User: What chemical problem does this site on the Sphingobacterium AAA family ATPase pose for a 92-residue minibinder?

Target: MATIYIIAGPPNIGKSTFGPDFVPEGIKILDPDLIVQRYRELGIRSGYKRFEKMLQHELSANRDFAIELNLGLRKHFDMLRMVKAFHSDNRIEILFFYTDHIDICLARAQARKDNQAHRSMETIEDLYIRALPLLKRNLDIFDTLKGVDVRENSIEPEIIFHYQQSSATIEVSKELPRWAG

Starting binder: MKYFRDELKEILKKLKSLDSPNSEEVKEAIERAIKVLEGGTDDVDDLNDAFDAISMFLIEYEQDAGKLPDNVREIRRKVRKLYLKYLKELSQ

Predicted complex (target, then binder):
Amino acid sequence: MATIYIIAGPPNIGKSTFGPDFVPEGIKILDPDLIVQRYRELGIRSGYKRFEKMLQHELSANRDFAIELNLGLRKHFDMLRMVKAFHSDNRIEILFFYTDHIDICLARAQARKDNQAHRSMETIEDLYIRALPLLKRNLDIFDTLKGVDVRENSIEPEIIFHYQQSSATIEVSKELPRWAG
Amino acid sequence: MKYFRDELKEILKKLKSLDSPNSEEVKEAIERAIKVLEGGTDDVDDLNDAFDAISMFLIEYEQDAGKLPDNVREIRRKVRKLYLKYLKELSQ
């Protein structure tokens, strides 16, 4: 049995910075957006195929690992269904970062000096808009879901609820933001 | 849902007609979505697939070209407006 951890949320929400703190120490984290970006910076368009080979390797090894995803596209959920079905006892646990304040994500994107990962503001907005509706339609994939609210740059993100599929229970630890309602 | 199907078909056909730097995989997804919608479907899964194919096309185009040309940016704005209307329809 392997547990696959999903570190998820809109671009620039802070999932790369804080997400690793919420998964087991030392596990491998696959980031298809980063891999694709690195390959395209080299003029190579096969980055997603490279990610798929790395994913297949981890699944075949039956190891615990993590995937970082923005979840703004249906294909991300199609991939997670394949991951869950790869072994009949695979478990998927998601840490989902979100916010009522998209301007946090946009401001972080504007502040980046690194020219390797820049998306247009419009693309960031589109991915943000799509992520939550898609997640709500695909909740059956996840054995557990932990919601993380991002409020301000100076405040560390907090887990605000914990959903467990097997018991259909939700543990709420903080006042829920509008997006979680 | 006929309105969304018809609008999505128009958008998909416009994207197909572009001389774009997109990969064959993404271009094929556009063509598959057109074929499915021409079949007259109102299935939410098929409409969602069409929105996703469009999003993949636009994201990949931007990544490859560095930015979208003005005519393609106009298509992105239209898609966003259509998607927001679609989400409201699904919630009713």
């Amino acid at each position: 049995m392997a547990t696959i951890y999903i570190i998820a949320g809109p671009p620039n929400i802070g999932k790369s910075t804080f997400g690793p703190d919420f998964v087991p120490e030392g596990i491998k984290i696959l980031d298809p957006d980063l891999i694709v970006q690195r390959y395209r910076e080299l003029g190579i368009r096969s980055g997603y195929k490279r990610f798929e080979k790395m994913l297949q390797h981890e699944l075949s090894a039956n190891r615990d690992f993590a995937i970082e995803l923005n979840l703004g596209l249906r294909k991300h959920f199609d991939m997670l269904r394949m991951v869950k079905a790869f072994h009949s006892d695979n478990r998927i646990e998601i840490l989902f970062f979100y916010t009522d304040h998209i301007d946090i994500c946009l401001a972080r994107a504007q502040a980046r000096k690194d020219n390797q990962a820049h998306r247009s503001m419009e693309t960031i907005e589109d991915l943000y808009i799509r992520a939550l509706p898609l997640l709500k339609r695909n909740l059956d994939i996840f054995d557990t879901l932990k919601g993380v609210d991002v409020r301000e740059n100076s405040i560390e993100p907090e887990i605000i609820f914990h959903y467990q599929q097997s018991s259909a229970t939700i543990e709420v630890s903080k006042e829920l933001p509008r997006w979680a309602g | 849902m006929k309105y969304f199907r018809d609008e999505l078909k128009e958008i998909l056909k416009k994207l197909k007609s572009l001389d774009s730097p997109n990969s064959e995989e993404v271009k094929e997804a556009i063509e598959r979505a057109i074929k499915v919608l021409e079949g007259g479907t109102d299935d939410v899964d098929d409409l969602n697939d069409a929105f996703d194919a469009i999003s993949m096309f636009l994201i990949e185009y931007e990544q490859d070209a560095g930015k979208l040309p003005d005519n393609v940016r106009e298509i992105r704005r239209k898609v966003r407006k259509l998607y927001l209307k679609y989400l409201k329809e699904l919630s009713q």

Reply: The site mixes opposite charges with small hydrophobic patches. The target presents basic R74, R130 and R137, acidic E122, E125 and D126, and nonpolar L73, I129 and P133, all facing binder helices 3 and 4. Every structure and outcome here is computed, not measured.

User: Each trial alters the best binder so far, the parent sequence. Does R80E hurt or help predicted binding?

Reply: It is predicted to hurt badly. Binder R80, on helix 4, forms salt bridges with target E125 and D126, hydrogen-bonds to the E122 backbone and lies against I129. Glutamate probably repels this acidic patch, and no reliable complex emerges.

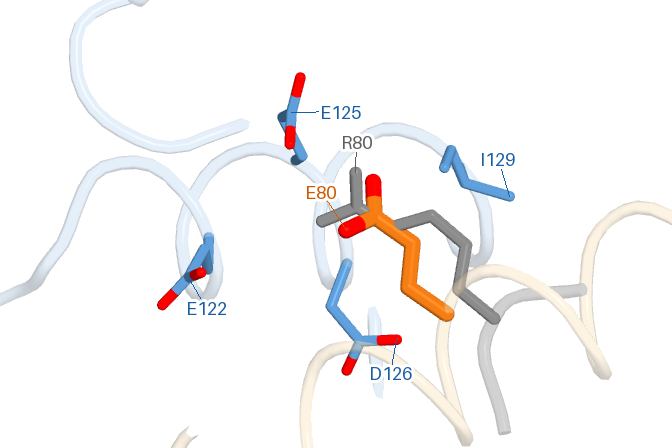
R80E near target E122, E125, D126 and I129, with the old side chain gray, the new one orange and target residues blue. Dashes in these pictures mark polar contacts in a single prediction; the description keeps to bonds found in a majority of the models.

User: Is predicted binding lower or higher after Q63Y with Y83G?

Reply: Far lower, by prediction. Binder Q63, on helix 3, touches target R40, while Y83, on helix 4, covers target I129 and R130. Losing that ring could be costly, but the variant's placement is uncertain and neither change is isolated.

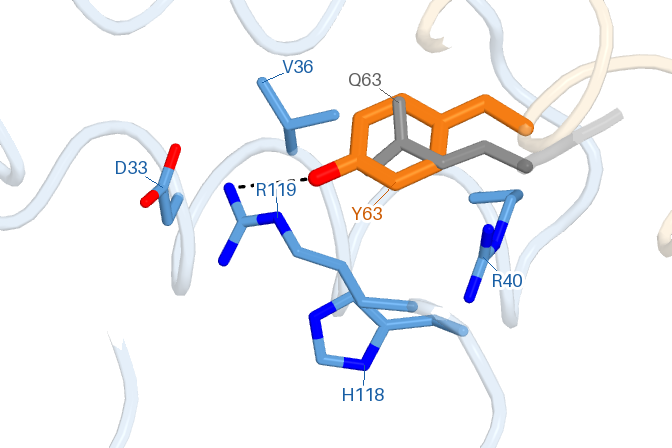
Q63Y near target R40, H118 and R119.

User: What's Q63E alone likely to do?

Reply: Likely enhance binding, as modelled. Glutamate trades the contact with target R40 for a salt bridge to target R119, plausibly suiting this basic corner. Binder D52 also gains a bridge to target R74. Q63E joins the parent sequence.

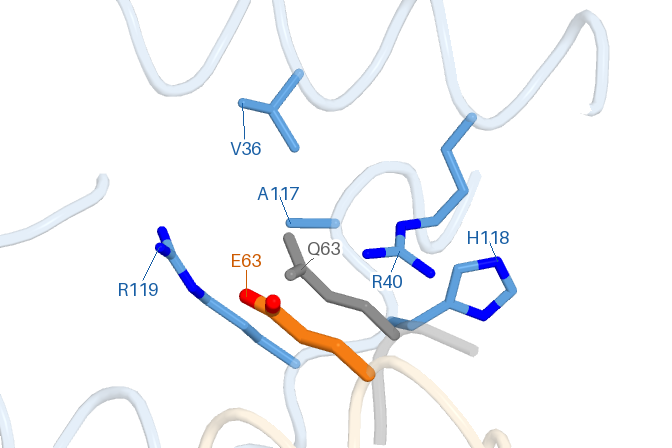
Q63E beside target R40 and R119.

User: Is E62R with R80F expected to make a weaker binder?

Reply: Yes, much weaker in the prediction. Like E62 on helix 3, the new arginine hydrogen-bonds to target S120 and T123, and it adds bridges to E122 and D126. Binder F80 still touches target E125 and I129 but loses arginine's salt bridges and hydrogen bond. Either change could be responsible.

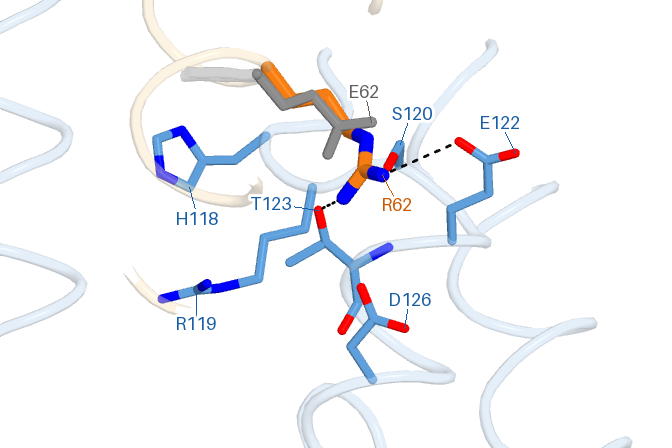
E62R near target S120, E122, T123 and D126.

User: Rate R80Y as a modification.

Reply: Harmful, most likely. Tyrosine rests against target E125 and I129, but the bridges to E125 and D126 and the bond to the E122 backbone disappear. Packing apparently cannot replace them.

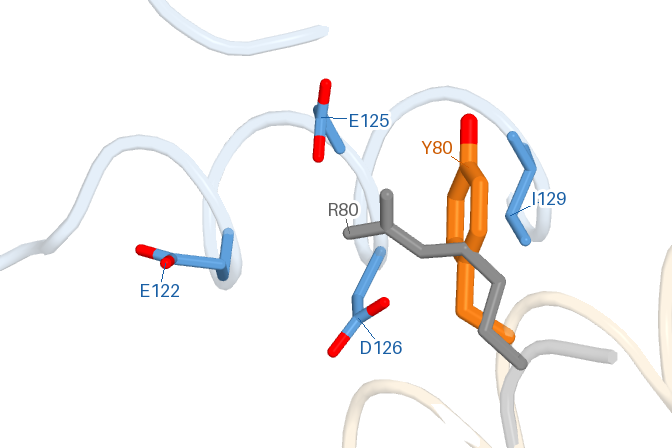
R80Y near target E122, E125, D126 and I129.

User: Would R80K be expected to raise or lower binding?

Reply: Lower it, most likely. Lysine retains the target E125 bridge and I129 contact but misses D126 and the E122 backbone. Charge alone seems insufficient: arginine's broad guanidinium group can engage several partners at once.

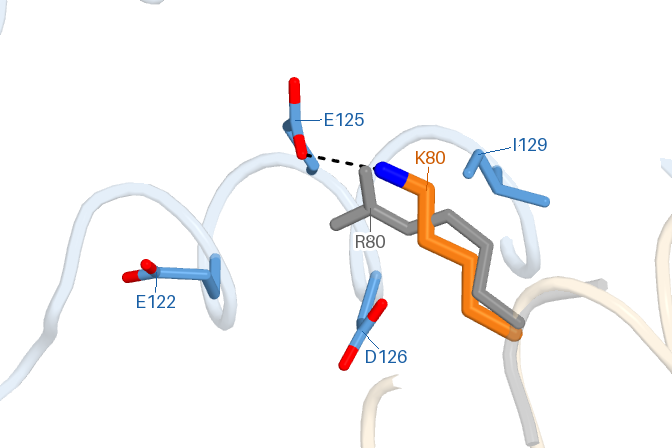
K80 in the R80K variant, with target E122, E125, D126 and I129.

User: Does V44P with D49E hurt or help?

Reply: The pair is predicted to hurt. On helix 3, position 44 has no lasting target contact either way, and E49 keeps aspartate's bridge to target R74. Binder D52 loses its own R74 bridge, though the contacts don't reveal which change is responsible.

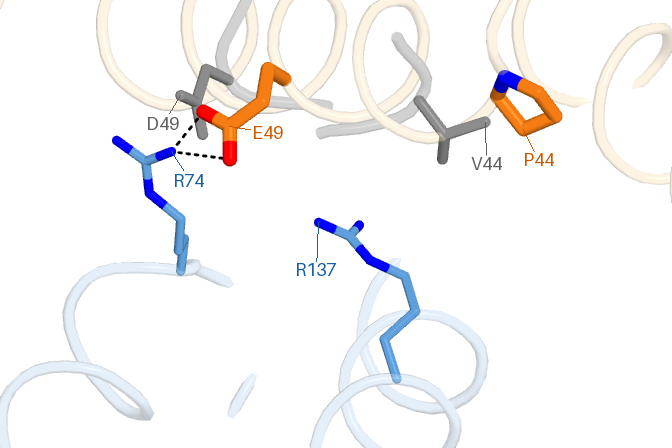
D49E and V44P, with target R74 and R137.

User: Is predicted binding lower or higher after L87W?

Reply: Much lower, as modelled. Both side chains touch target P133 from helix 4, but with tryptophan, binder D52 and S55 lose contacts with target R130, and binder N48 leaves target R137. Despite new contacts elsewhere, the bulky ring may shift the binder unfavorably.

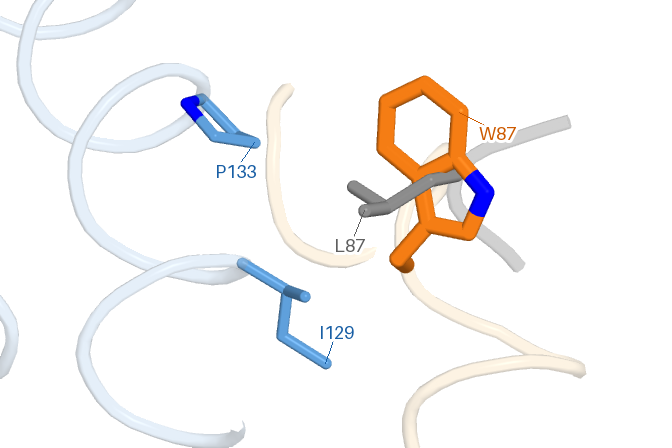
L87W beside target I129 and P133.

User: What's E62H likely to do?

Reply: It is expected to diminish binding sharply. Binder E62 lies against target R119 and S120 and hydrogen-bonds to S120 and T123. Histidine's ring may fit poorly by this loop, but there is no dependable complex to inspect.

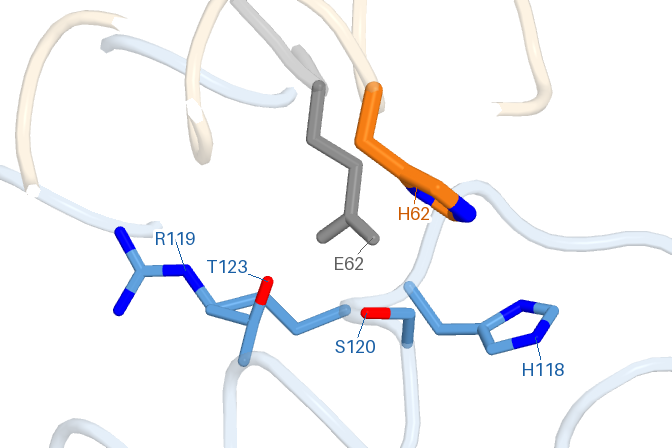
E62H near target R119, S120 and T123.

User: Does S55Q weaken the modelled binding?

Reply: No, it is predicted to be about equivalent. Like serine at this helix 3 position, glutamine touches and hydrogen-bonds to target R130. It also reaches target L73 and the G72 backbone, while binder E62 loses a bond to the target S120 backbone. The extra contacts bring no clear gain, and the parent sequence stays.

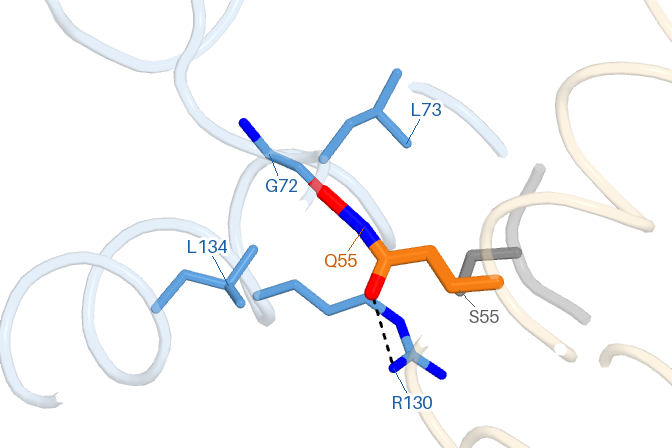
S55Q among target G72, L73 and R130.

User: How would you rate D52W?

Reply: Very harmful, most likely. Binder D52, on helix 3, bridges target R74 and R130. Tryptophan removes the charge and adds bulk between them, which could explain why the binder finds no convincing placement.

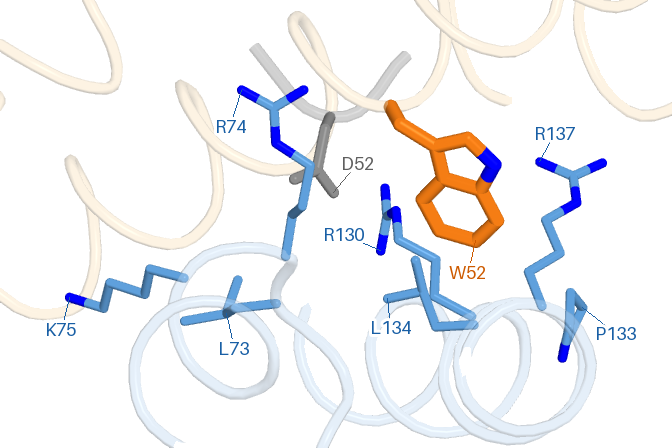
D52W near target R74, R130 and R137.

User: Would D52Q with S55Y be predicted to raise or lower binding?

Reply: Lower it greatly, most likely. Glutamine cannot form D52's salt bridges, and tyrosine replaces the small serine beside target R130. Lost charge is a plausible cause, but the docking is unresolved and the two effects cannot be separated.

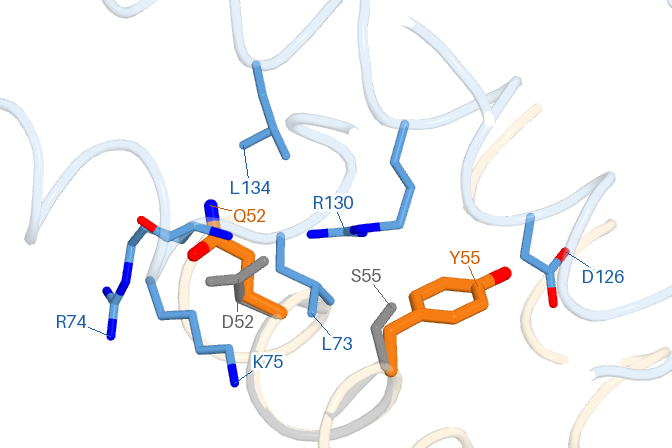
D52Q and S55Y laid onto the earlier design's pose, near target L73, R74 and R130.

User: Does D49E with S55F hurt or help?

Reply: It helps, according to the prediction. Binder F55 gives up serine's hydrogen bond and lies against target D126 and R130, while binder Y83 gains a hydrogen bond to R130. Binder E49 only grazes target R74, which D49 bridges. An aromatic face against arginine is an appealing explanation, but neither change is tested alone. Both enter the parent sequence, alongside Q63E.

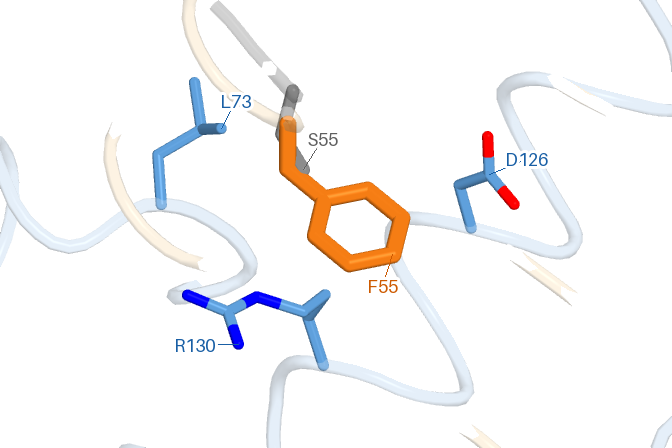
S55F beside target L73, D126 and R130.

User: Is predicted binding lower or higher after D52E?

Reply: Far lower, as computed. In this parent sequence, D52 bridges target R74, R130 and R137. Glutamate keeps only the R130 bridge, though it bonds to the R74 backbone, and binder I59 loses contact with target L73 and T123. One extra methylene seems to misplace the charge.

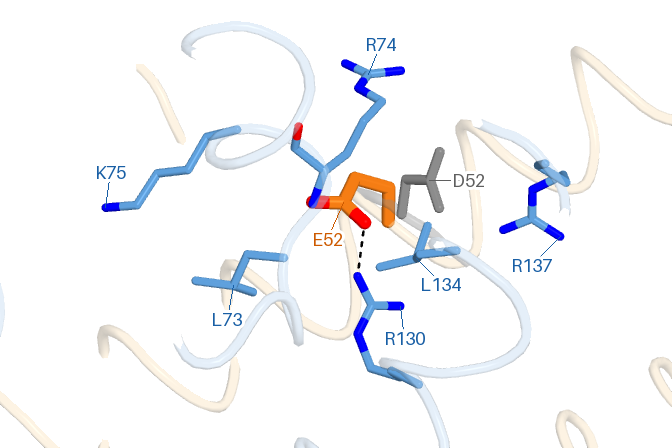
D52E among target R74, R130 and R137.

User: What's N48E likely to do?

Reply: Likely diminish binding, by prediction. Glutamate keeps this helix 3 position's contact with target R137 and adds a bridge to R130, but binder D52 loses its bridges to target R74 and R137. The added acid may disrupt the existing arginine network.

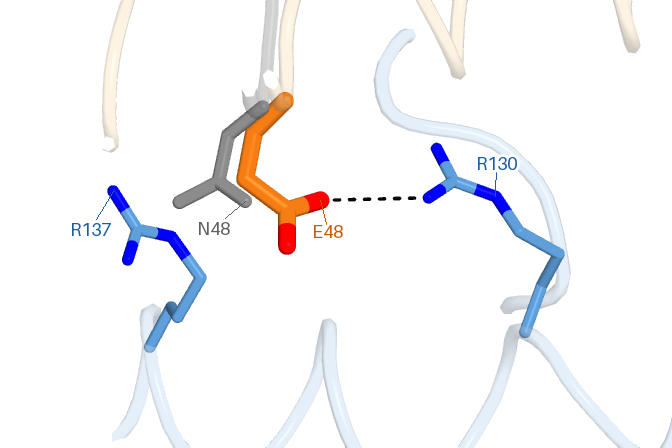
N48E near target R130 and R137.

User: Is R76N expected to make a weaker binder?

Reply: Not weaker, just about equal in the prediction. Binder R76, on helix 4, bridges target E122 and hydrogen-bonds to S120 and T123. Asparagine bonds to target D126 instead, while binder R73 picks up E122, perhaps compensating. The change is not kept.

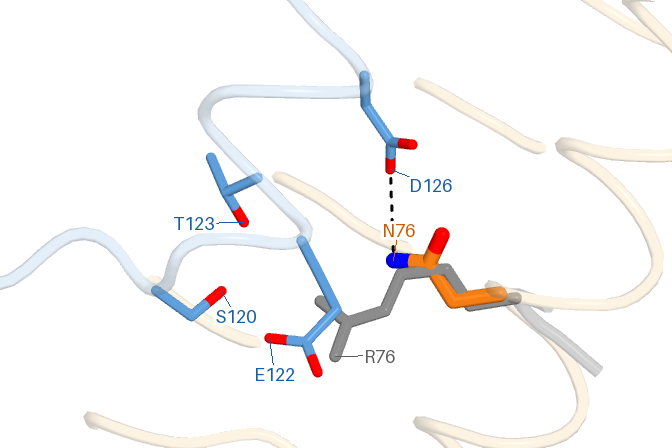
R76N near target S120, E122, T123 and D126.

User: Rate E62A.

Reply: Neutral, most likely, and not carried forward. Alanine loses the hydrogen bonds to target S120 and T123 and only brushes T123, while binder F55 and I59 gain contacts with target I129 and D126, respectively. Those bonds appear dispensable here, so histidine's result in the earlier parent sequence may reflect its shape.

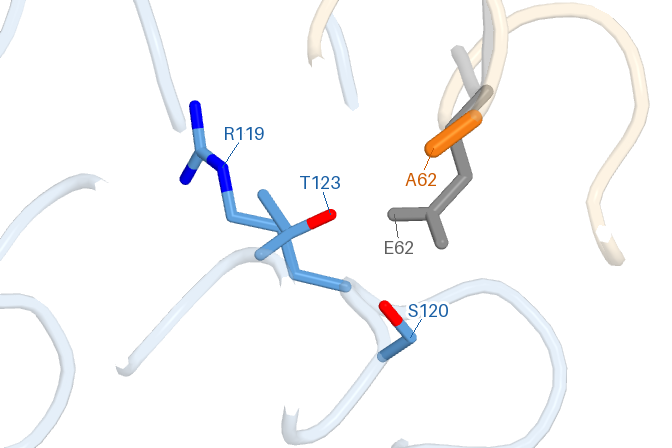
E62A near target R119, S120 and T123.

User: Would R76Q with L84R be expected to raise or lower binding?

Reply: Neither; predicted binding stays about the same. Binder Q76 loses the target E122 bridge but hydrogen-bonds to T123 and D126. On the same helix, R84 exchanges leucine's contact with target I129 for a bridge to E125. Gains and losses may cancel, and the parent sequence stays.

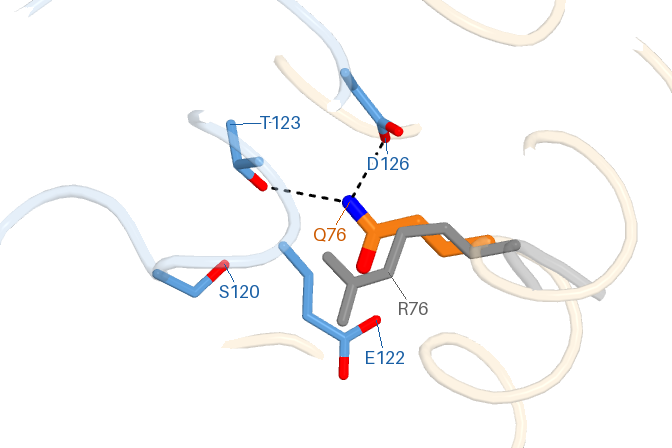
R76Q beside target S120, E122, T123 and D126.

User: Which design comes out best overall?

Reply: The one carrying D49E, S55F and Q63E. It is predicted to bind far better than the start, with a confidently modelled interface.

Final binder: MKYFRDELKEILKKLKSLDSPNSEEVKEAIERAIKVLEGGTDDVDDLNEAFDAIFMFLIEYEEDAGKLPDNVREIRRKVRKLYLKYLKELSQ

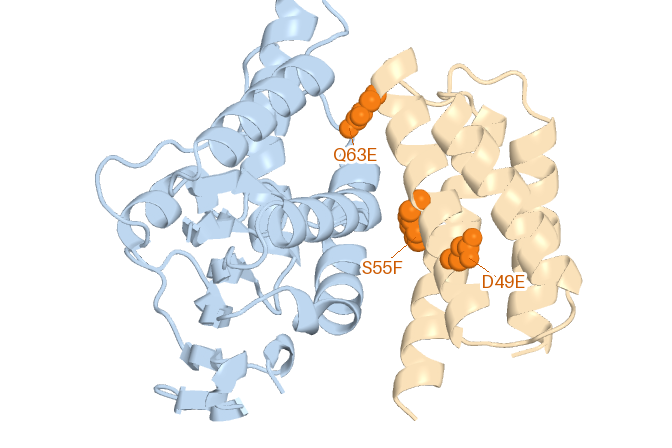
The whole final complex, with the target pale blue, the binder pale orange and side chains that differ from the start as orange spheres.

User: What does this target want from a binder?

Reply: The predictions favor precisely placed charges: a short aspartate at binder position 52 among target R74, R130 and R137, arginine at 80 against target E125 and D126, and glutamate at 63 toward target R119.

Around these, the best model packs binder F55 and Y83 against target R130, I59 against target L73 and L127, and L87 against target P133. The support for F55 comes only in combination with E49. Binder positions 62 and 76 seem more forgiving, accepting alanine and asparagine respectively.

The predictions argue against lengthening or neutralizing D52, replacing R80 even with lysine, adding an acid at 48, or introducing histidine at 62 or tryptophan at 87. A new salt bridge seems worthwhile only when the existing network survives it.